User: A glutamate juts from a loop between helices of my target, a gammaproteobacterial transcriptional regulator, toward a nanobody.

Target: MELNPAFAEALRELRIRKGKTQDQFASVMSREYVSMLEHGKKSPTLEKVDGLASVLGVHAVSLMVSCYMKKEGIESLSEMFALVERDLTSAR

Starting nanobody: QVQLQESGGGLVQAGGSLRLSCAASERRFVGGLTGWFRQGPGKEREFAAAITRRRGRTYYADSVKGRFTISRDNDKNTVYLQMNSLKPDDTAVYYCAAAFFFFASEVHREGAYHYWGQGTQVTVSS

The predicted pose of the binder on its target:
């Protein structure tokens, strides 16, 4: 899956899980921009990722973990965190 | 909001079969993990089976292995539990449950699931 569609799915799923509408992100960006993100039409800056995560009540890394799990076809958190541990520890 | 609805329960004689369905209403996707739990009379709710949405990996409780088959139809956003060779001990309320994220080692635990259906009764007569 391409990165923009993967981010779109990750954002939409978390937004729905948290019971948020696209309008409820107005403090950080327009409803239209959120809609474009959720249709895979935009690639957010790191600042925009932080803003979205703040409104969702999650850590920005959590949003990006969901995004990359979808992009890479990683199915479980166990698999994702094993990859992160390997990459960050290098001694393994 | 994810809502799950079970169907297909009923009364069946021992040795018979039933097929349960779990559909997510109003949402495009059931989460990454869908499971079935069951609660028999006077018993605690227990794990029966689970399936992952993306790869279709299946998990079964020992008590149902070889008799129950879990499957999915992602286009219909529906998960099925085919129950064969039913026994009176299979009598229970069967609950569908879902999670968007999961650890593979936790798929048998109720705490891994964030959304629950209301349950469907399965009664197996002797």
């Amino acid at each position: 899956m391409e990165l923009n569609p993967a981010f779109a799915e990750a954002l939409r799923e978390l937004r729905i899980r948290k019971g948020k509408t696209q309008d409820q992100f107005a403090s950080v960006m327009s409803r239209e921009y959120v809609s474009m993100l959720e249709h895979g039409k935009k690639s957010p800056t790191l600042e925009k990722v932080d803003g979205l995560a703040s409104v969702l009540g999650v850590h920005a890394v959590s949003l990006m973990v969901s995004c990359y799990m979808k992009k890479e076809g990683i199915e479980s958190l166990s698999e994702m965190f094993a990859l992160v541990e390997r990459d960050l520890t290098s001694a393994r | 909001q994810v809502q799950l609805q079970e169907s297909g329960g009923g009364l069946v004689q021992a040795g018979g079969s039933l097929r349960l369905s779990c559909a997510a209403s109003e949402r495009r996707f059931v989460g990454g993990l869908t499971g079935w739990f069951r609660q028999g009379p006077g018993k605690e709710r227990e794990f029966a089976a689970a399936i992952t949405r993306r790869r279709g990996r299946t998990y079964y409780a020992d008590s149902v292995k070889g008799r129950f088959t879990i499957s999915r139809d992602n286009d219909k956003n529906t998960v099925y539990l085919q129950m064969n060779s039913l026994k009176p001990d299979d009598t229970a309320v069967y609950y569908c449950a879902a999670a968007f994220f999961f650890f593979a080692s936790e798929v048998h635990r109720e705490g891994a699931y964030h959304y629950w259906g209301q349950g469907t009764q399965v009664t197996v007569s002797s």

How do they meet?

Reply: That glutamate is E75, numbering each chain sequentially rather than by an antibody scheme. The binder's CDR2 surrounds it, while CDR3 phenylalanines F100 to F103 stretch from target E13 and R17 to L77 and F81. All structures and binding outcomes here are computed estimates, not measurements.

User: What does the first trial, T52→K/A104→Q/H114→Q in the binder, do?

Reply: It is predicted to destabilize the complex. Originally, T52 hydrogen-bonds to target E75, A104's backbone bonds to S78, and H114 grazes R17. The variant has no reliable pose. Longer side chains at 52 or 104 may crowd the interface, but no substitution is isolated.

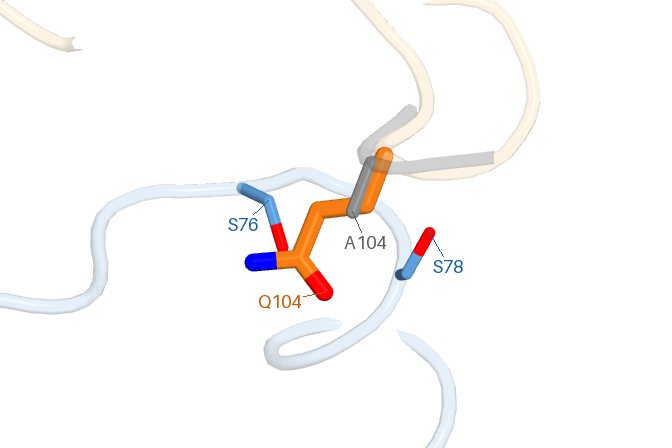
A104→Q overlaid on the earlier pose near S76 and S78, with the old side chain gray, the new orange and target residues blue. In every panel, a dashed line is a polar contact in that particular model; the text follows the consensus of the predictions, so the two can differ.

User: And F101→I?

Reply: This ranks lower than the working design, still the starting sequence. F101 rests against target S66 and L77, whereas the isoleucine variant cannot be placed confidently. A branched side chain may fill that space less well than a flat ring.

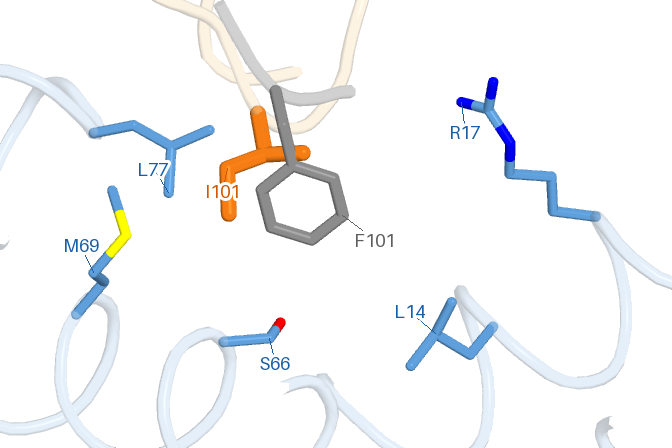
F101→I beside target R17, S66, M69 and L77.

User: What about R28→E in CDR1?

Reply: Predicted binding is about the same. R28 lies against target R12, positive beside positive. Glutamate removes that pairing and touches R12 and I16, but forms no salt bridge, so this contact seems to matter little.

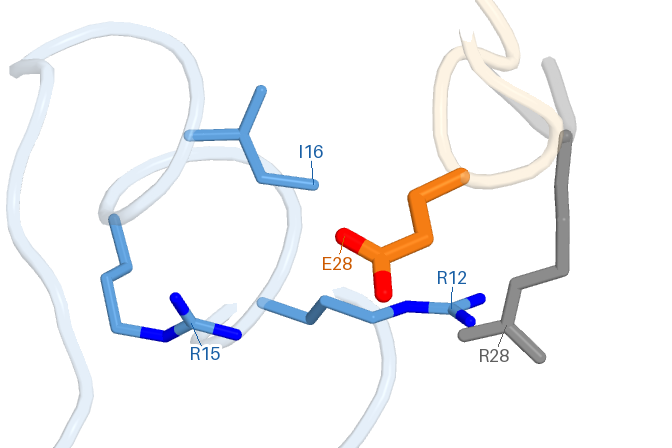
R28→E near target R12, R15 and I16.

User: How does T52→S/F101→D/F102→M fare?

Reply: It is predicted to bind far more weakly, and its pose is uncertain. Besides altering T52 and F101, it replaces F102, which lies along target E75 and S76 and shares a backbone hydrogen bond with L77. Losing both rings and putting a charge near L77 are plausible, inseparable causes.

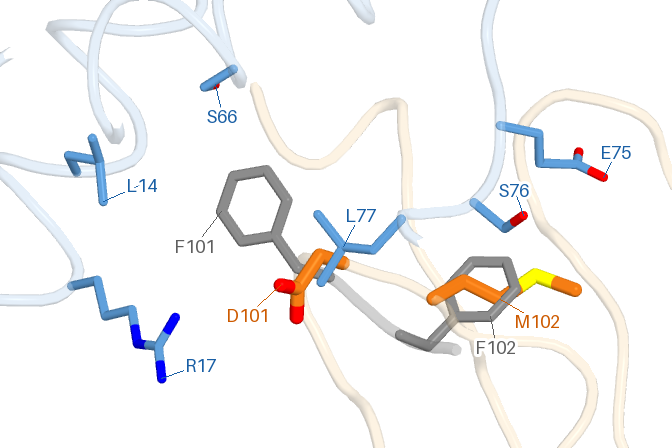
F101→D/F102→M overlaid on the earlier pose near target S66, E75, S76 and L77.

User: What happens with R27→K?

Reply: The ranking hardly moves. Neither side chain makes a lasting target contact from this CDR1 position, and the charge is preserved.

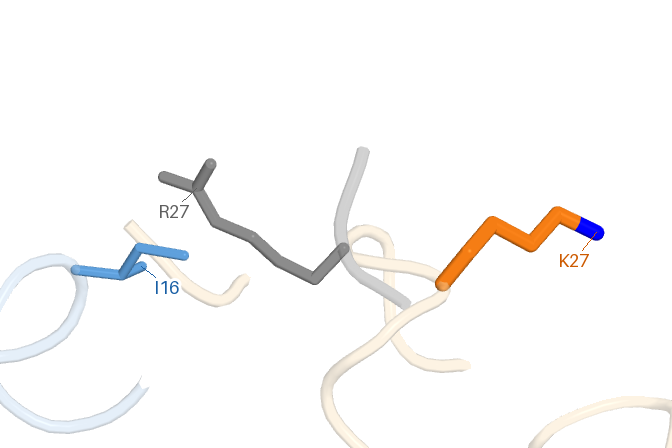
R27→K with target I16.

User: And R28→E/F101→H/A104→S?

Reply: Together they are expected to make little difference. E28 loses touch with the target, and S104 keeps the backbone bond to S78. H101 retains the L77 contact, reaches M69 and hydrogen-bonds to S66. In this combination at least, a polar ring appears able to stand in for phenylalanine.

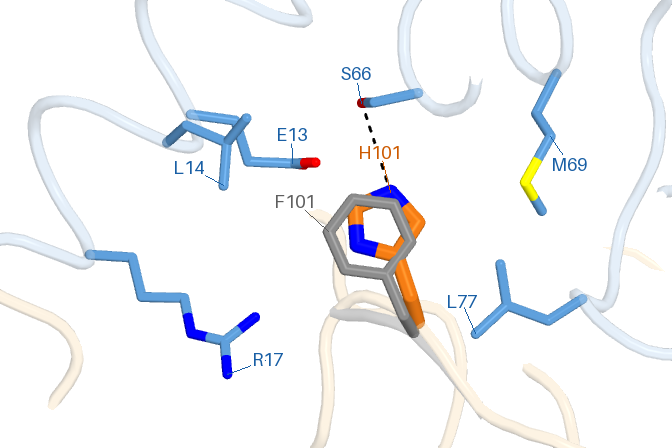
F101→H among target R17, S66, M69 and L77.

User: What does F100→K do?

Reply: It is expected to hurt. F100 leans on target E13 and R17, and with lysine no dependable pose emerges. Lysine could pair with E13, but it probably offers less contact surface and brings a positive charge near R17.

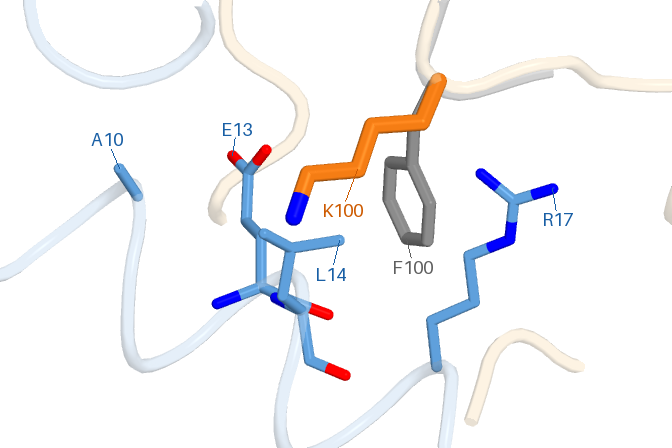
F100→K overlaid on the earlier pose near target E13 and R17.

User: How about R28→E/G56→D/F102→W?

Reply: That variant is expected to be a weaker binder, with its placement unresolved. R28→E alone is neutral, which points toward the others. G56 only brushes target E75, so aspartate there could repel it, while tryptophan may be too bulky for F102's place along the loop.

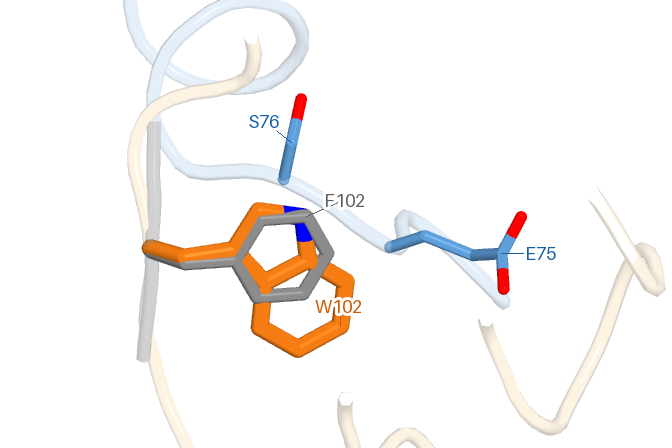
F102→W beside target E75 and S76.

User: And R55→E in CDR2?

Reply: The model predicts weaker binding. R55 hydrogen-bonds to the backbone of target G73, bonds to E75 through its own backbone, and forms a salt bridge with E79. The variant has no trustworthy pose, plausibly because glutamate sets a negative charge against an already acidic patch.

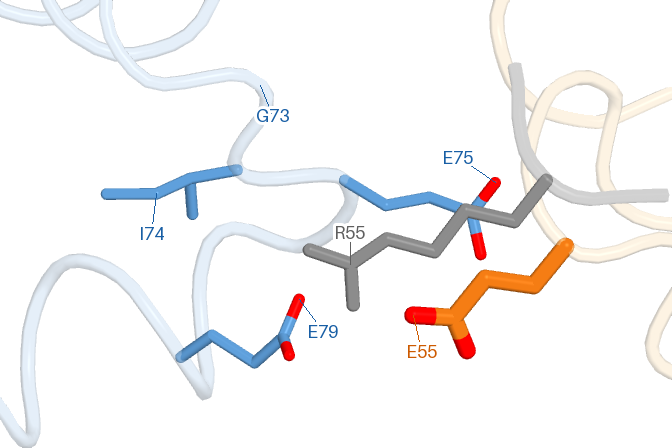
R55→E near target G73, E75 and E79.

User: What about F103→L?

Reply: It ranks lower. F103 nestles against target L77, S78 and F81, and the leucine variant cannot be positioned with confidence. Although still hydrophobic, leucine presumably covers less of this patch than an aromatic ring.

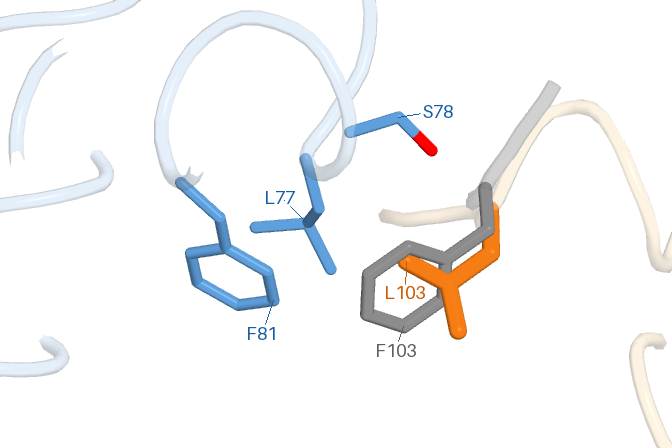
F103→L beside target L77, S78 and F81.

User: What does A104→D do?

Reply: It is predicted to stabilize the complex greatly, and it becomes the working design. Aspartate keeps alanine's backbone bond to target S78, sits snugly against that residue and adds a hydrogen bond to S76. Elsewhere, binder R57 gains a salt bridge with E75, and R28 no longer rests on R12. A short carboxylate seems well suited to these serines at the start of a helix; the earlier serine and glutamine came with other substitutions, so they compare imperfectly.

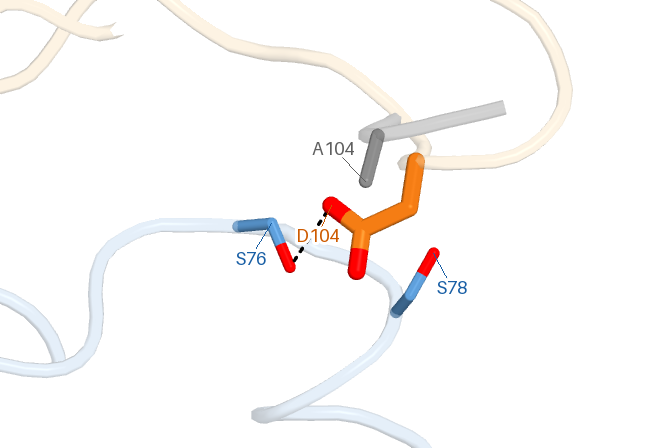
A104→D beside target S76 and S78.

User: And R57→F on that design?

Reply: This is expected to hurt. The salt bridge to target E75 disappears, and phenylalanine finds no steady contact instead. D104 also loosens against S78, while R28 returns to R12. The position apparently contributes through charge.

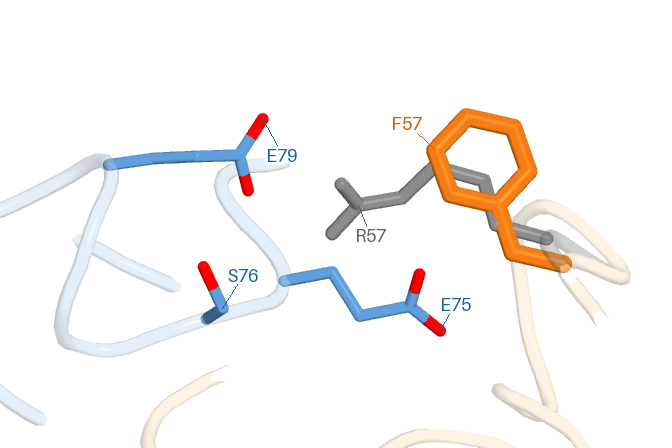
R57→F near target E75, S76 and E79.

User: How does R28→S/A112→I/H114→E compare?

Reply: It is predicted to bind more tightly, so all three substitutions enter the working design. S28 removes the positive charge beside target R12 and only skims R12 and E13. Position 112 stays clear of the target. E114 forms a salt bridge with R17, where histidine had no steady contact. Binder F101 also reaches R17, and R57 settles against E75. The new bridge is an appealing explanation, but this trial cannot assign credit.

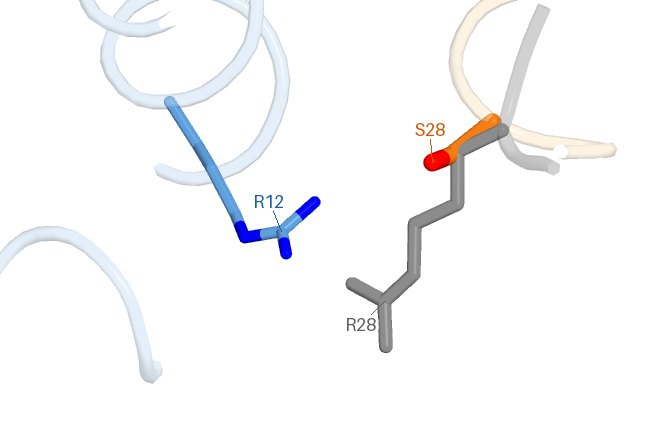
R28→S beside target R12.

User: What about F102→L?

Reply: That is expected to be a much weaker binder. F102 lies against target E75 and S76, and the leucine variant lacks a credible pose. Leucine could in principle make the same backbone bond to L77, so the ring may be what holds this segment in place.

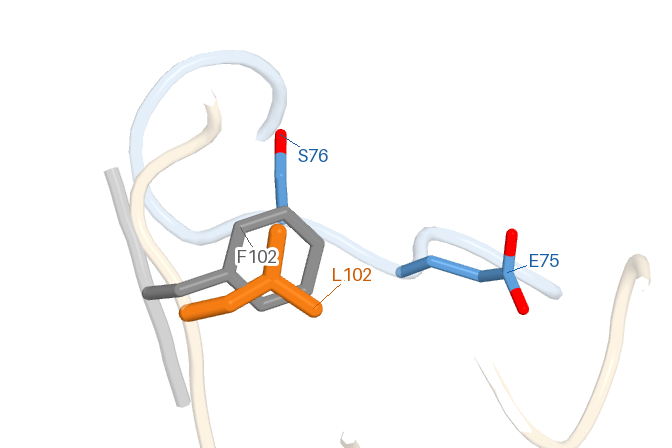
F102→L beside target E75 and S76.

User: And F100→Y?

Reply: It ranks about level, and the working design keeps phenylalanine. Tyrosine makes the same contacts with target E13 and R17, though binder R54 loses a backbone hydrogen bond to E75. The ring seems to do the work, with no evident benefit from the hydroxyl.

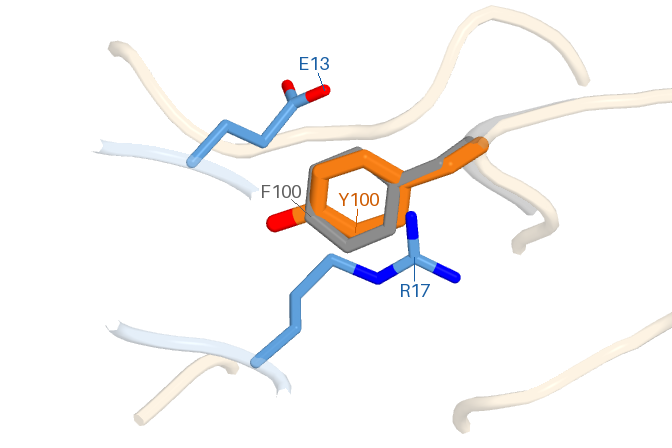
F100→Y beside target E13 and R17.

User: What does G32→R in CDR1 do?

Reply: It is expected to help, and it joins the working design. Glycine has no steady target contact, whereas arginine forms a salt bridge with E13 and lies against M69. Those gains apparently outweigh the nearby positive charge of target K70 and binder R57's looser fit against E75.

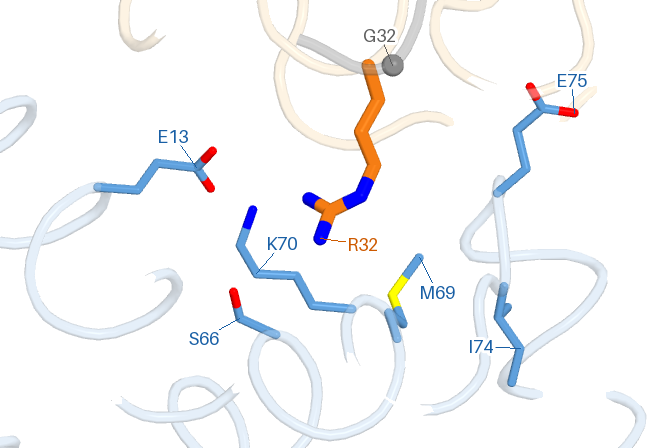
G32→R near target E13, M69 and K70.

User: Which design is best overall?

Reply: The one carrying R28→S/G32→R/A104→D/A112→I/H114→E. It has a confidently modelled interface and is predicted to bind far more tightly than the start.

Final nanobody: QVQLQESGGGLVQAGGSLRLSCAASERSFVGRLTGWFRQGPGKEREFAAAITRRRGRTYYADSVKGRFTISRDNDKNTVYLQMNSLKPDDTAVYYCAAAFFFFDSEVHREGIYEYWGQGTQVTVSS

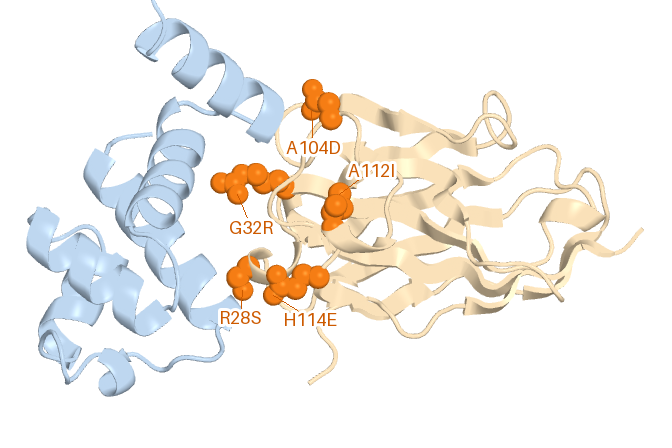
The final complex, with the target pale blue, the binder pale orange and side chains that differ from the start as orange spheres.

User: So what does this target want from a binder?

Reply: The predictions favor a row of rings in CDR3: phenylalanine or tyrosine at 100 against target E13 and R17, phenylalanine or perhaps histidine at 101 near S66, M69 and L77, and phenylalanines at 102 along the loop and 103 against L77 and F81. Beside them, they favor aspartate at 104 for target S76 and S78.

Around that core, they favor complementary charges: binder R55 and R57 for target E79 and E75, R32 for E13, and possibly E114 for R17. T52 keeps its hydrogen bond to E75, though it is never tested alone. Positions 27 and 28 appear tolerant. Avoid replacing the rings with aliphatic or charged side chains, reversing the charge at 55, or removing it at 57.